# Side-chain replacements in a minibinder against MTH_1407

The target was the UPF0147 protein MTH_1407 from *Methanothermobacter thermautotrophicus*.

Target sequence: MNINIILYSSRIQQGGLNMSNETFNRVSEILRHIMEDNSVPRNIRRAAEESNEILNNPDEDSTVRASTVISILDEISNDPNIPIHARTLVWEILSELESIRE

Starting binder sequence: MRRLVEEFLKKADEAEEEAKRLPPRMQKIVDLALQISRQIIAEIDRKDPEVVAEDLAHLVSILERLAPRLPHRKGVLELIEESKAIIEGLQ

The predicted pose of the binder on its target:
Amino acid sequence: MNINIILYSSRIQQGGLNMSNETFNRVSEILRHIMEDNSVPRNIRRAAEESNEILNNPDEDSTVRASTVISILDEISNDPNIPIHARTLVWEILSELESIRE
Amino acid sequence: MRRLVEEFLKKADEAEEEAKRLPPRMQKIVDLALQISRQIIAEIDRKDPEVVAEDLAHLVSILERLAPRLPHRKGVLELIEESKAIIEGLQ
């Protein structure tokens, strides 16, 4: 077990709205997996890339960022060409982001 | 396996009906989960059992995180249990 990872995580949490940042970091990690998976159709990989850029834009309010990404991902979640594993990842992201919009 | 699939589909229908009592954004999230779960089960006879089990386990892990946030969650909890029964039957 790497104790430095635990201490580093605690220091990061002091930098702002910790719950939103941690959620966005998790969502960003999932988005990167989709972007980098060549079995996922290109339009879906591009939507994941655009979503990741939006989430990481510090000039926008976090609720606005979450709502914009939800809109993009809602459209692709019903794409008939989306493979099941990617559709499940999109659903996971949508589930995480709805908690921030509350 | 056929009986487990029939029971799963019954539980999915029950969860869908219960979801109508949820706030609209939560209902949408549950409805998408149900669509995905039905898609996985529709492929159970055509795909490698290990792939079906992995897809279903991934869905279960997300449902387990979602369920505590739902004010009406009996249907989702029962679907989780039925999904685990199917995963066990595929092994």
């Amino acid at each position: 077990m790497n104790i430095n990872i635990i201490l580093y995580s605690s220091r990061i949490q002091q930098g702002g709205l910790n719950m939103s940042n941690e959620t966005f970091n998790r969502v960003s990690e999932i988005l990167r997996h989709i972007m980098e998976d060549n079995s996922v159709p290109r339009n879906i990989r591009r939507a994941a890339e655009e979503s990741n850029e939006i989430l990481n834009n510090p000039d926008e309010d976090s609720t606005v960022r979450a709502s914009t990404v939800i809109s993009i991902l809602d459209e692709i979640s019903n794409d008939p060409n989306i493979p099941i594993h990617a559709r499940t990842l999109v659903w996971e992201i949508l589930s995480e982001l709805e908690s921030i919009r509350e | 396996m056929r009986r487990l699939v029939e029971e799963f589909l019954k539980k999915a229908d029950e969860a869908e009906e219960e979801a109508k009592r949820l706030p609209p954004r939560m209902q949408k999230i549950v409805d998408l989960a149900l669509q995905i779960s039905r898609q996985i089960i529709a492929e159970i006879d055509r795909k490698d059992p290990e792939v079906v089990a992995e897809d279903l386990a991934h869905l279960v892990s997300i449902l387990e995180r979602l369920a505590p946030r739902l004010p009406h969650r009996k249907g989702v909890l029962e679907l989780i249990e039925e999904s685990k029964a199917i995963i066990e039957g595929l092994q």

All structures and binding outcomes were predicted computationally, and none was measured experimentally.

## Candidate 1

Leu32His, His58Ile and Leu63Val were introduced into the starting binder, the initial parent sequence. Leu32 had rested against target Ser77 and Trp91, His58 against target Thr88 and Leu89, and Leu63 against Trp91. Scoring the replacements suggested far poorer binding, and the parent was kept. The binder could not be placed reliably, so the responsible replacement remained unknown.

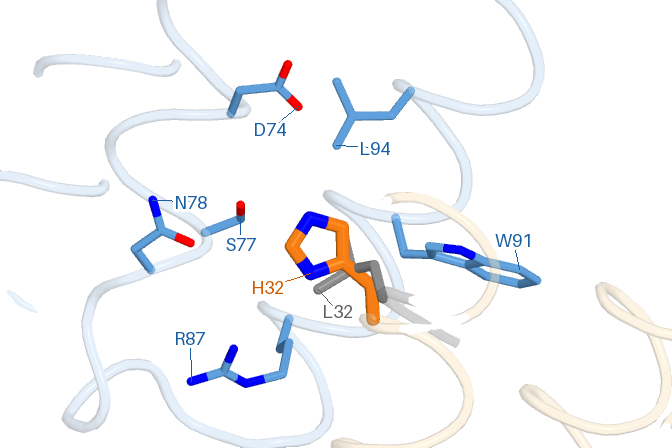
Leu32His (old side chain gray, new orange) is shown with target residues in blue, including Ser77 and Trp91. In every panel, a dashed line is a polar contact in that particular model; the text counts only contacts that most of the models share.

## Candidate 2

Asp31Glu, Leu32Lys and His58Tyr changed an aspartate with no steady partner, the leucine against target Trp91 and the histidine against target Thr88. With these replacements, the complex was predicted to be about as stable as before, and they were not adopted. Lys32 lay along target Trp91 and Leu94, forming a salt bridge with Asp74 and hydrogen bonds with Ser77 and Asn78. Tyr58 added a hydrogen bond to target Glu92. Losses elsewhere, including the salt bridge from binder Arg25 to target Glu98, may have offset these gains.

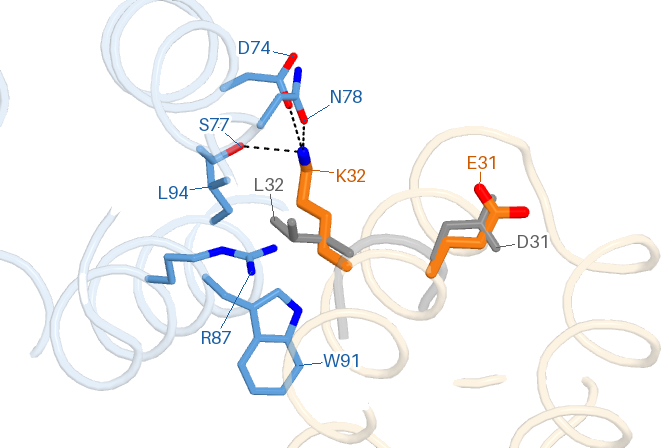
Leu32Lys and Asp31Glu are shown with target Asp74, Ser77, Asn78 and Trp91.

## Candidate 3

Lys28Asn replaced a lysine that formed a salt bridge with target Asp74. The variant probably had poorer predicted binding and was dropped. Asn28 made no steady contact, suggesting that a short, neutral amide could not substitute for a long, positive side chain.

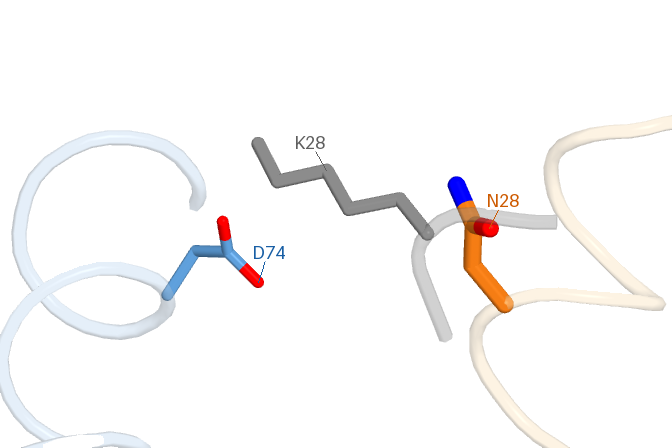
Lys28Asn is shown with target Asp74.

## Candidate 4

Ala33Phe, Asp55Tyr and Arg69Glu altered residues that touched target Trp91, Ile84 and the Ser95 backbone, respectively. Scoring suggested much weaker binding, and the parent stood. Both aromatic residues kept the old partners, while Glu69 lost the backbone hydrogen bond and lay against target Ser99. A negative charge near the target's glutamates, or crowding by the rings, could have been responsible.

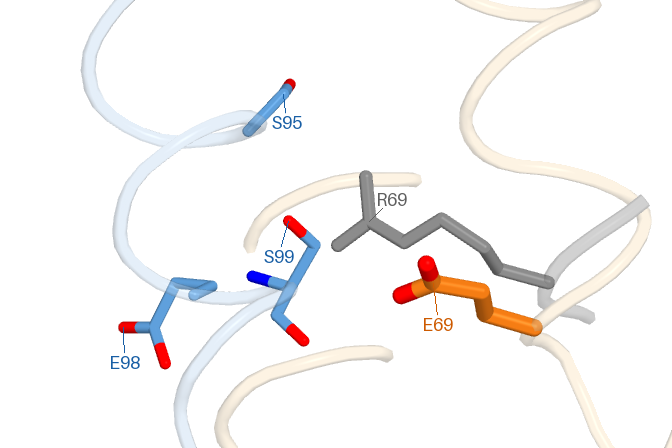
Arg69Glu is shown with target Ser95, Glu98 and Ser99.

## Candidate 5

Ile29Leu and Gln35Arg fell in the binder's second helix. Ile29 had contacted target Trp91, Leu94, Ser95 and Glu98, and Gln35 had hydrogen-bonded to target Arg87. Assuming both replacements, the complex was expected to be about equally stable, so neither was retained. Leu29 kept its backbone hydrogen bond to Trp91 but no longer packed against it. Arg35 bonded to target Asn78, a gain perhaps cancelled by repulsion from Arg87.

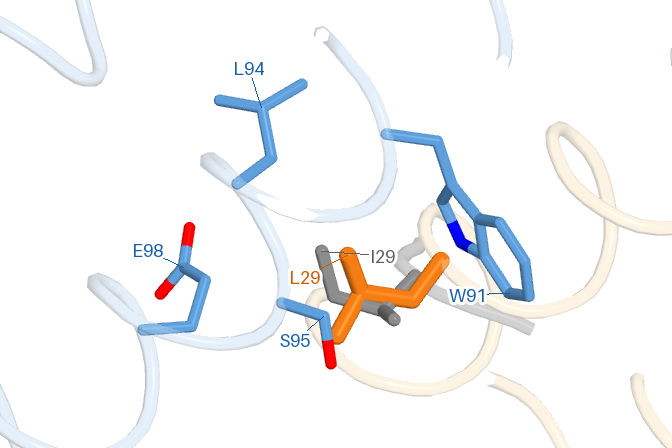
Ile29Leu is shown with target Trp91, Leu94, Ser95 and Glu98.

## Candidate 6

Leu32Val and Gln39Trp replaced the leucine against target Ser77 and Trp91 and a glutamine that touched target Ile84 and hydrogen-bonded to Arg87. The variant showed far poorer predicted binding and was discarded. No dependable arrangement emerged. Valine's shorter reach and tryptophan's bulk were both plausible causes.

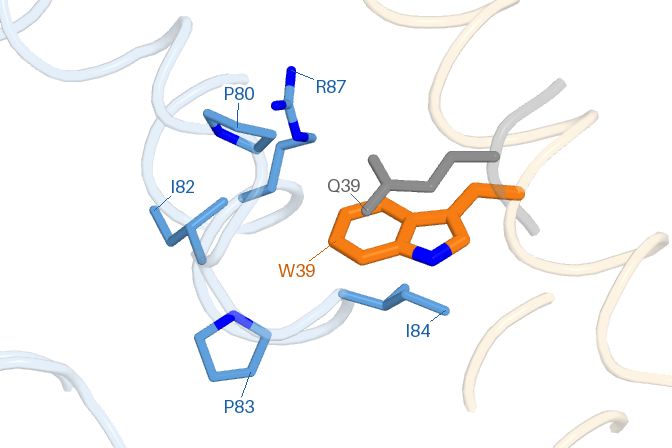
Gln39Trp is shown with target Pro80, Ile84 and Arg87.

## Candidate 7

Ile29Trp and Gln35Tyr placed aromatic rings at positions facing target Trp91 and Arg87, respectively. Scoring suggested essentially unchanged binding, and the parent remained. Trp29 hydrogen-bonded to target Ser95 but lost Leu94 and Glu98, while Tyr35 leaned on Arg87 without a hydrogen bond. These exchanges apparently balanced out.

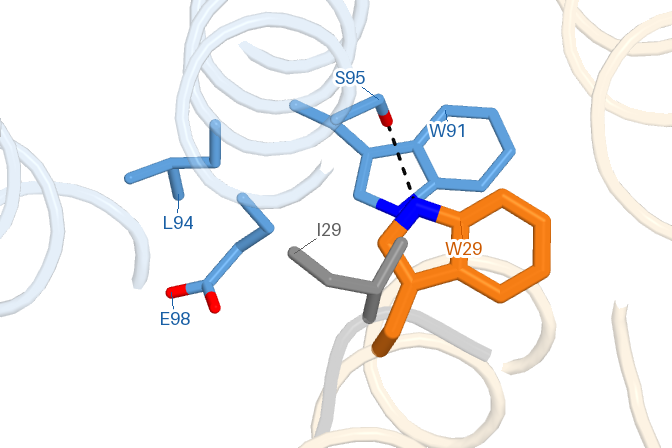
Ile29Trp is shown with target Trp91, Leu94, Ser95 and Glu98.

## Candidate 8

Gln39Glu and Arg65Tyr changed the hydrogen-bond partner of target Arg87 and the salt-bridge partner of target Glu96. With both in place, the complex was predicted to be far less stable, and they were rejected. Its geometry was uncertain. Tyrosine's lack of a positive charge for Glu96 may have contributed, although its effect was not isolated.

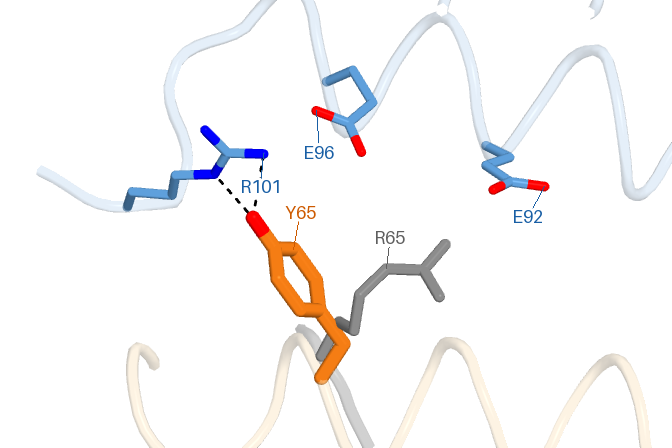
Arg65Tyr is shown with target Glu92, Glu96 and Arg101.

## Candidate 9

Gln35Asn and Leu59Ala shortened a glutamine bonded to target Arg87 and a leucine that grazed target Thr88 and Trp91. The variant showed roughly unchanged predicted binding and was not carried forward. Asn35 preserved the hydrogen bond and Ala59 settled against Trp91, suggesting that both positions tolerated smaller side chains.

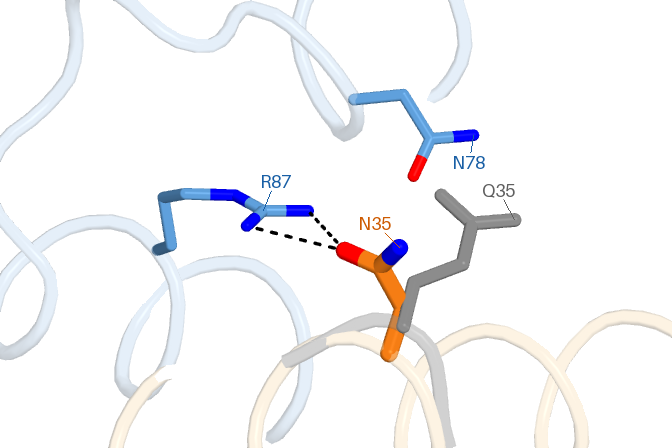
Gln35Asn is shown with target Asn78 and Arg87.

## Candidate 10

Lys47Met and Leu63Val replaced a loop lysine that brushed target Ile84 and a third-helix leucine against target Trp91. Scoring suggested far poorer binding, leaving the parent in place. The modelled complex was too uncertain to read contacts from. Leu63Val, shared with candidate 1, was a possible cause, since valine is shorter and less suited to helices.

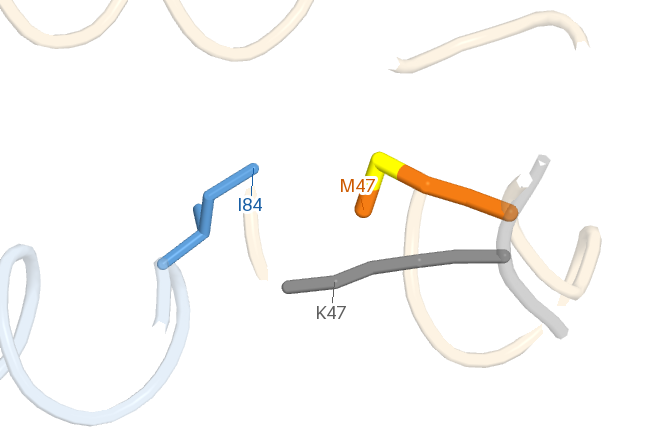
Lys47Met is shown with target Ile84, with the parent superimposed on the new pose.

## Candidate 11

Arg25His, Ile40Met and Leu63Val were combined. Arg25 had touched target Glu98 and Arg101, while Ile40 and Leu63 had touched target Ile84 and Trp91, respectively. With these replacements, the modelled complex was probably less stable, and they were set aside. His25 bonded to target Glu102 instead, while Met40 and Val63 kept their partners. Losing the Glu98 salt bridge may have mattered, and Val63 evidently did not always disrupt the interface.

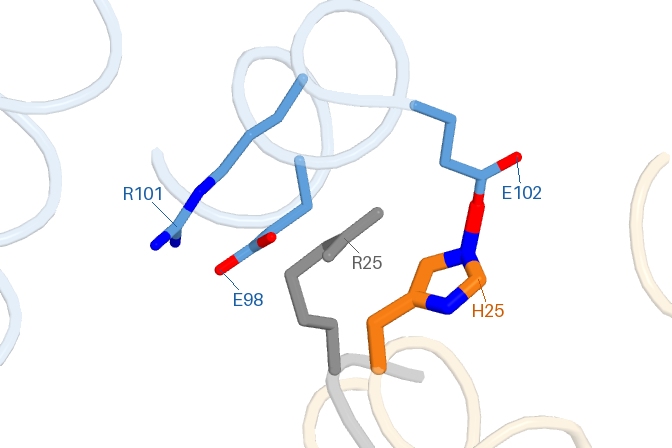
Arg25His is shown with target Glu98, Arg101 and Glu102.

## Candidate 12

Arg25Asp, Leu32Lys and Ile62Tyr altered the arginine paired with target Glu98 and two residues against target Trp91, of which Ile62 also touched target Glu92. The variant showed much poorer predicted binding and was discarded. No trustworthy pose was obtained. Because Lys32 had been tolerated in candidate 2, charge reversal beside Glu98 or crowding by Tyr62 seemed the likelier explanations.

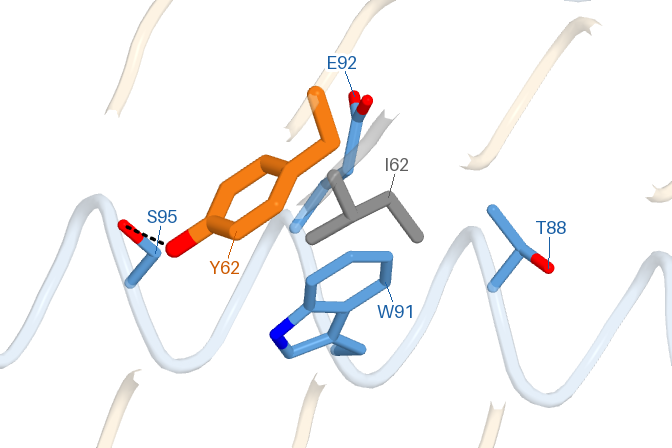
Ile62Tyr is shown with target Thr88, Trp91, Glu92 and Ser95.

## Candidate 13

Leu32Gln alone replaced the leucine against target Ser77 and Trp91. Scoring suggested far weaker binding, and the parent was kept. Gln32 still touched Trp91 and hydrogen-bonded to Ser77, but binder Arg25 and Arg65 lost their salt bridges. A neutral amide may have supplied neither leucine's hydrophobic surface nor lysine's compensating charge.

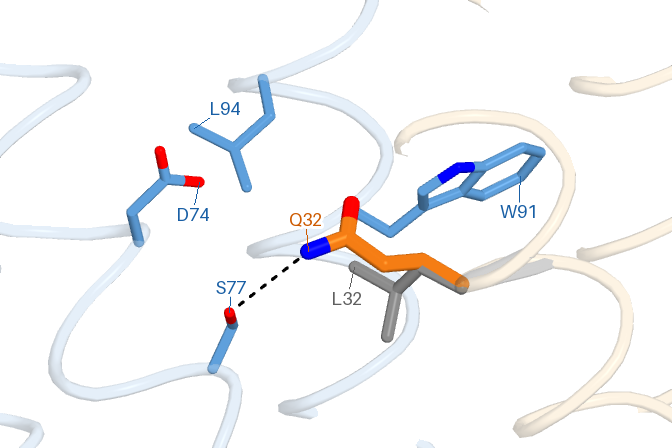
Leu32Gln is shown with target Ser77 and Trp91, with the parent superimposed on the new pose.

## Candidate 14

Met26Leu and Ile29Leu changed a methionine without steady target contact and the isoleucine against target Trp91, Leu94, Ser95 and Glu98. With both, the complex was predicted to be slightly more stable, and this became the parent sequence. Leu26 also lacked a steady partner, and Leu29 kept all but Glu98. Binder Gln39 gained a hydrogen bond to the target Ile82 backbone, and packing around Trp91 shifted. The contacts did not clearly explain the gain.

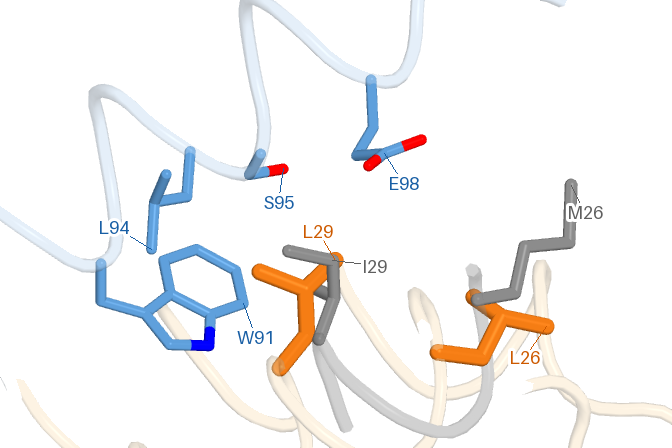
Ile29Leu and Met26Leu are shown with target Trp91, Leu94, Ser95 and Glu98.

## Candidate 15

Arg25Lys replaced an arginine that, in the new parent, lay against target Glu98 and near the positive target Arg101. The variant showed better predicted binding and became the parent sequence. Lys25 had the same neighbours, so the contacts left the improvement unexplained.

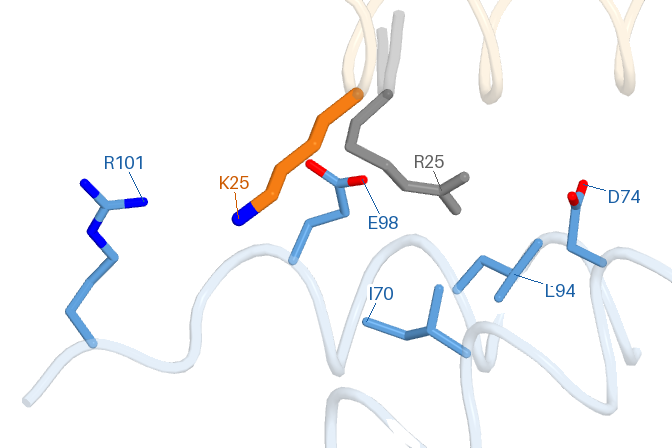
Arg25Lys is shown with target Asp74, Glu98 and Arg101.

## Candidate 16

Lys25Arg, Ala33Gly and Leu59Ala were introduced together. Lys25 had touched target Glu98, Ala33 had grazed target Trp91, and Leu59 had no steady partner. Scoring suggested better binding, and all three were retained. Arg25 added packing against target Arg101, while Gly33 and Ala59 only brushed Trp91. Binder Ile36 regained Trp91, and binder Gln39 bonded to the target Pro80 backbone. As the return to arginine undid a favorable replacement, the smaller side chains may have helped the helices settle around Trp91, although neither was tested alone.

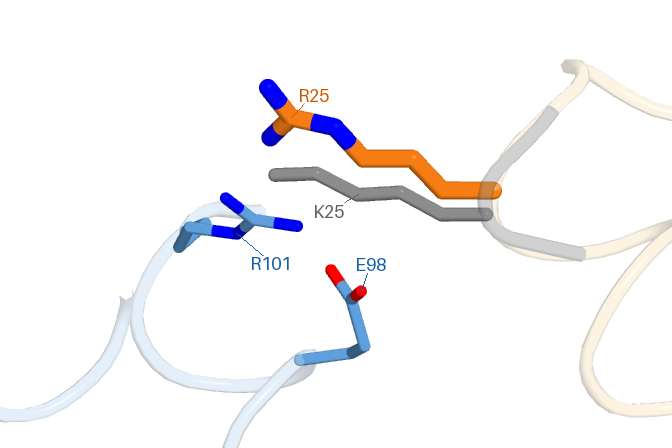
Lys25Arg is shown with target Glu98 and Arg101.

## Final design and target preferences

Candidate 16 was the best design overall, with far better predicted binding than the start. Its net replacements were Met26Leu, Ile29Leu, Ala33Gly and Leu59Ala.

Final binder sequence: MRRLVEEFLKKADEAEEEAKRLPPRLQKLVDLGLQISRQIIAEIDRKDPEVVAEDLAHAVSILERLAPRLPHRKGVLELIEESKAIIEGLQ

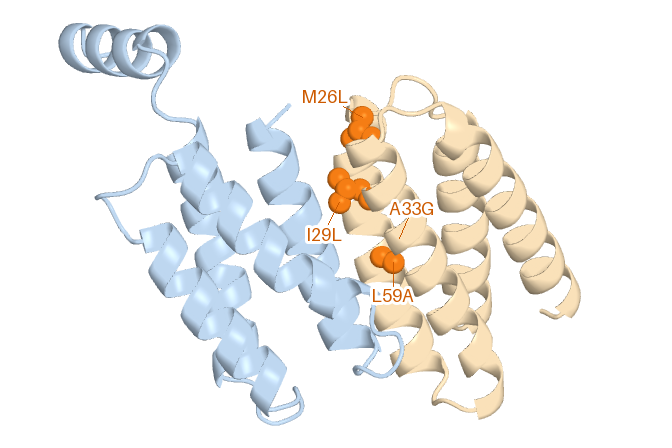
The final complex is shown with the target pale blue, the binder pale orange and side chains differing from the start as orange spheres.

The predictions favored aliphatic side chains on and around target Trp91, supplied by binder Leu29, Leu32, Ile36, Ile62 and Leu63, together with small residues at 33 and 59. Binder Ile40 covered target Ile84, and binder His58 covered target Thr88 and Leu89. Amides at binder positions 35 and 39 hydrogen-bonded to target Arg87, although position 35, like 29, tolerated varied side chains.

Around this patch, the favored designs carried positive residues at binder positions 25, 28, 65 and 69, which in the final complex faced target Glu98, Asp74, Glu96 and Glu102, respectively. Single replacements argued against glutamine at 32 and probably asparagine at 28. Evidence from combinations alone cautioned against valine at 63, acidic residues at 25 or 69, aromatic rings at 33, 62 or 65, and replacing Gln39.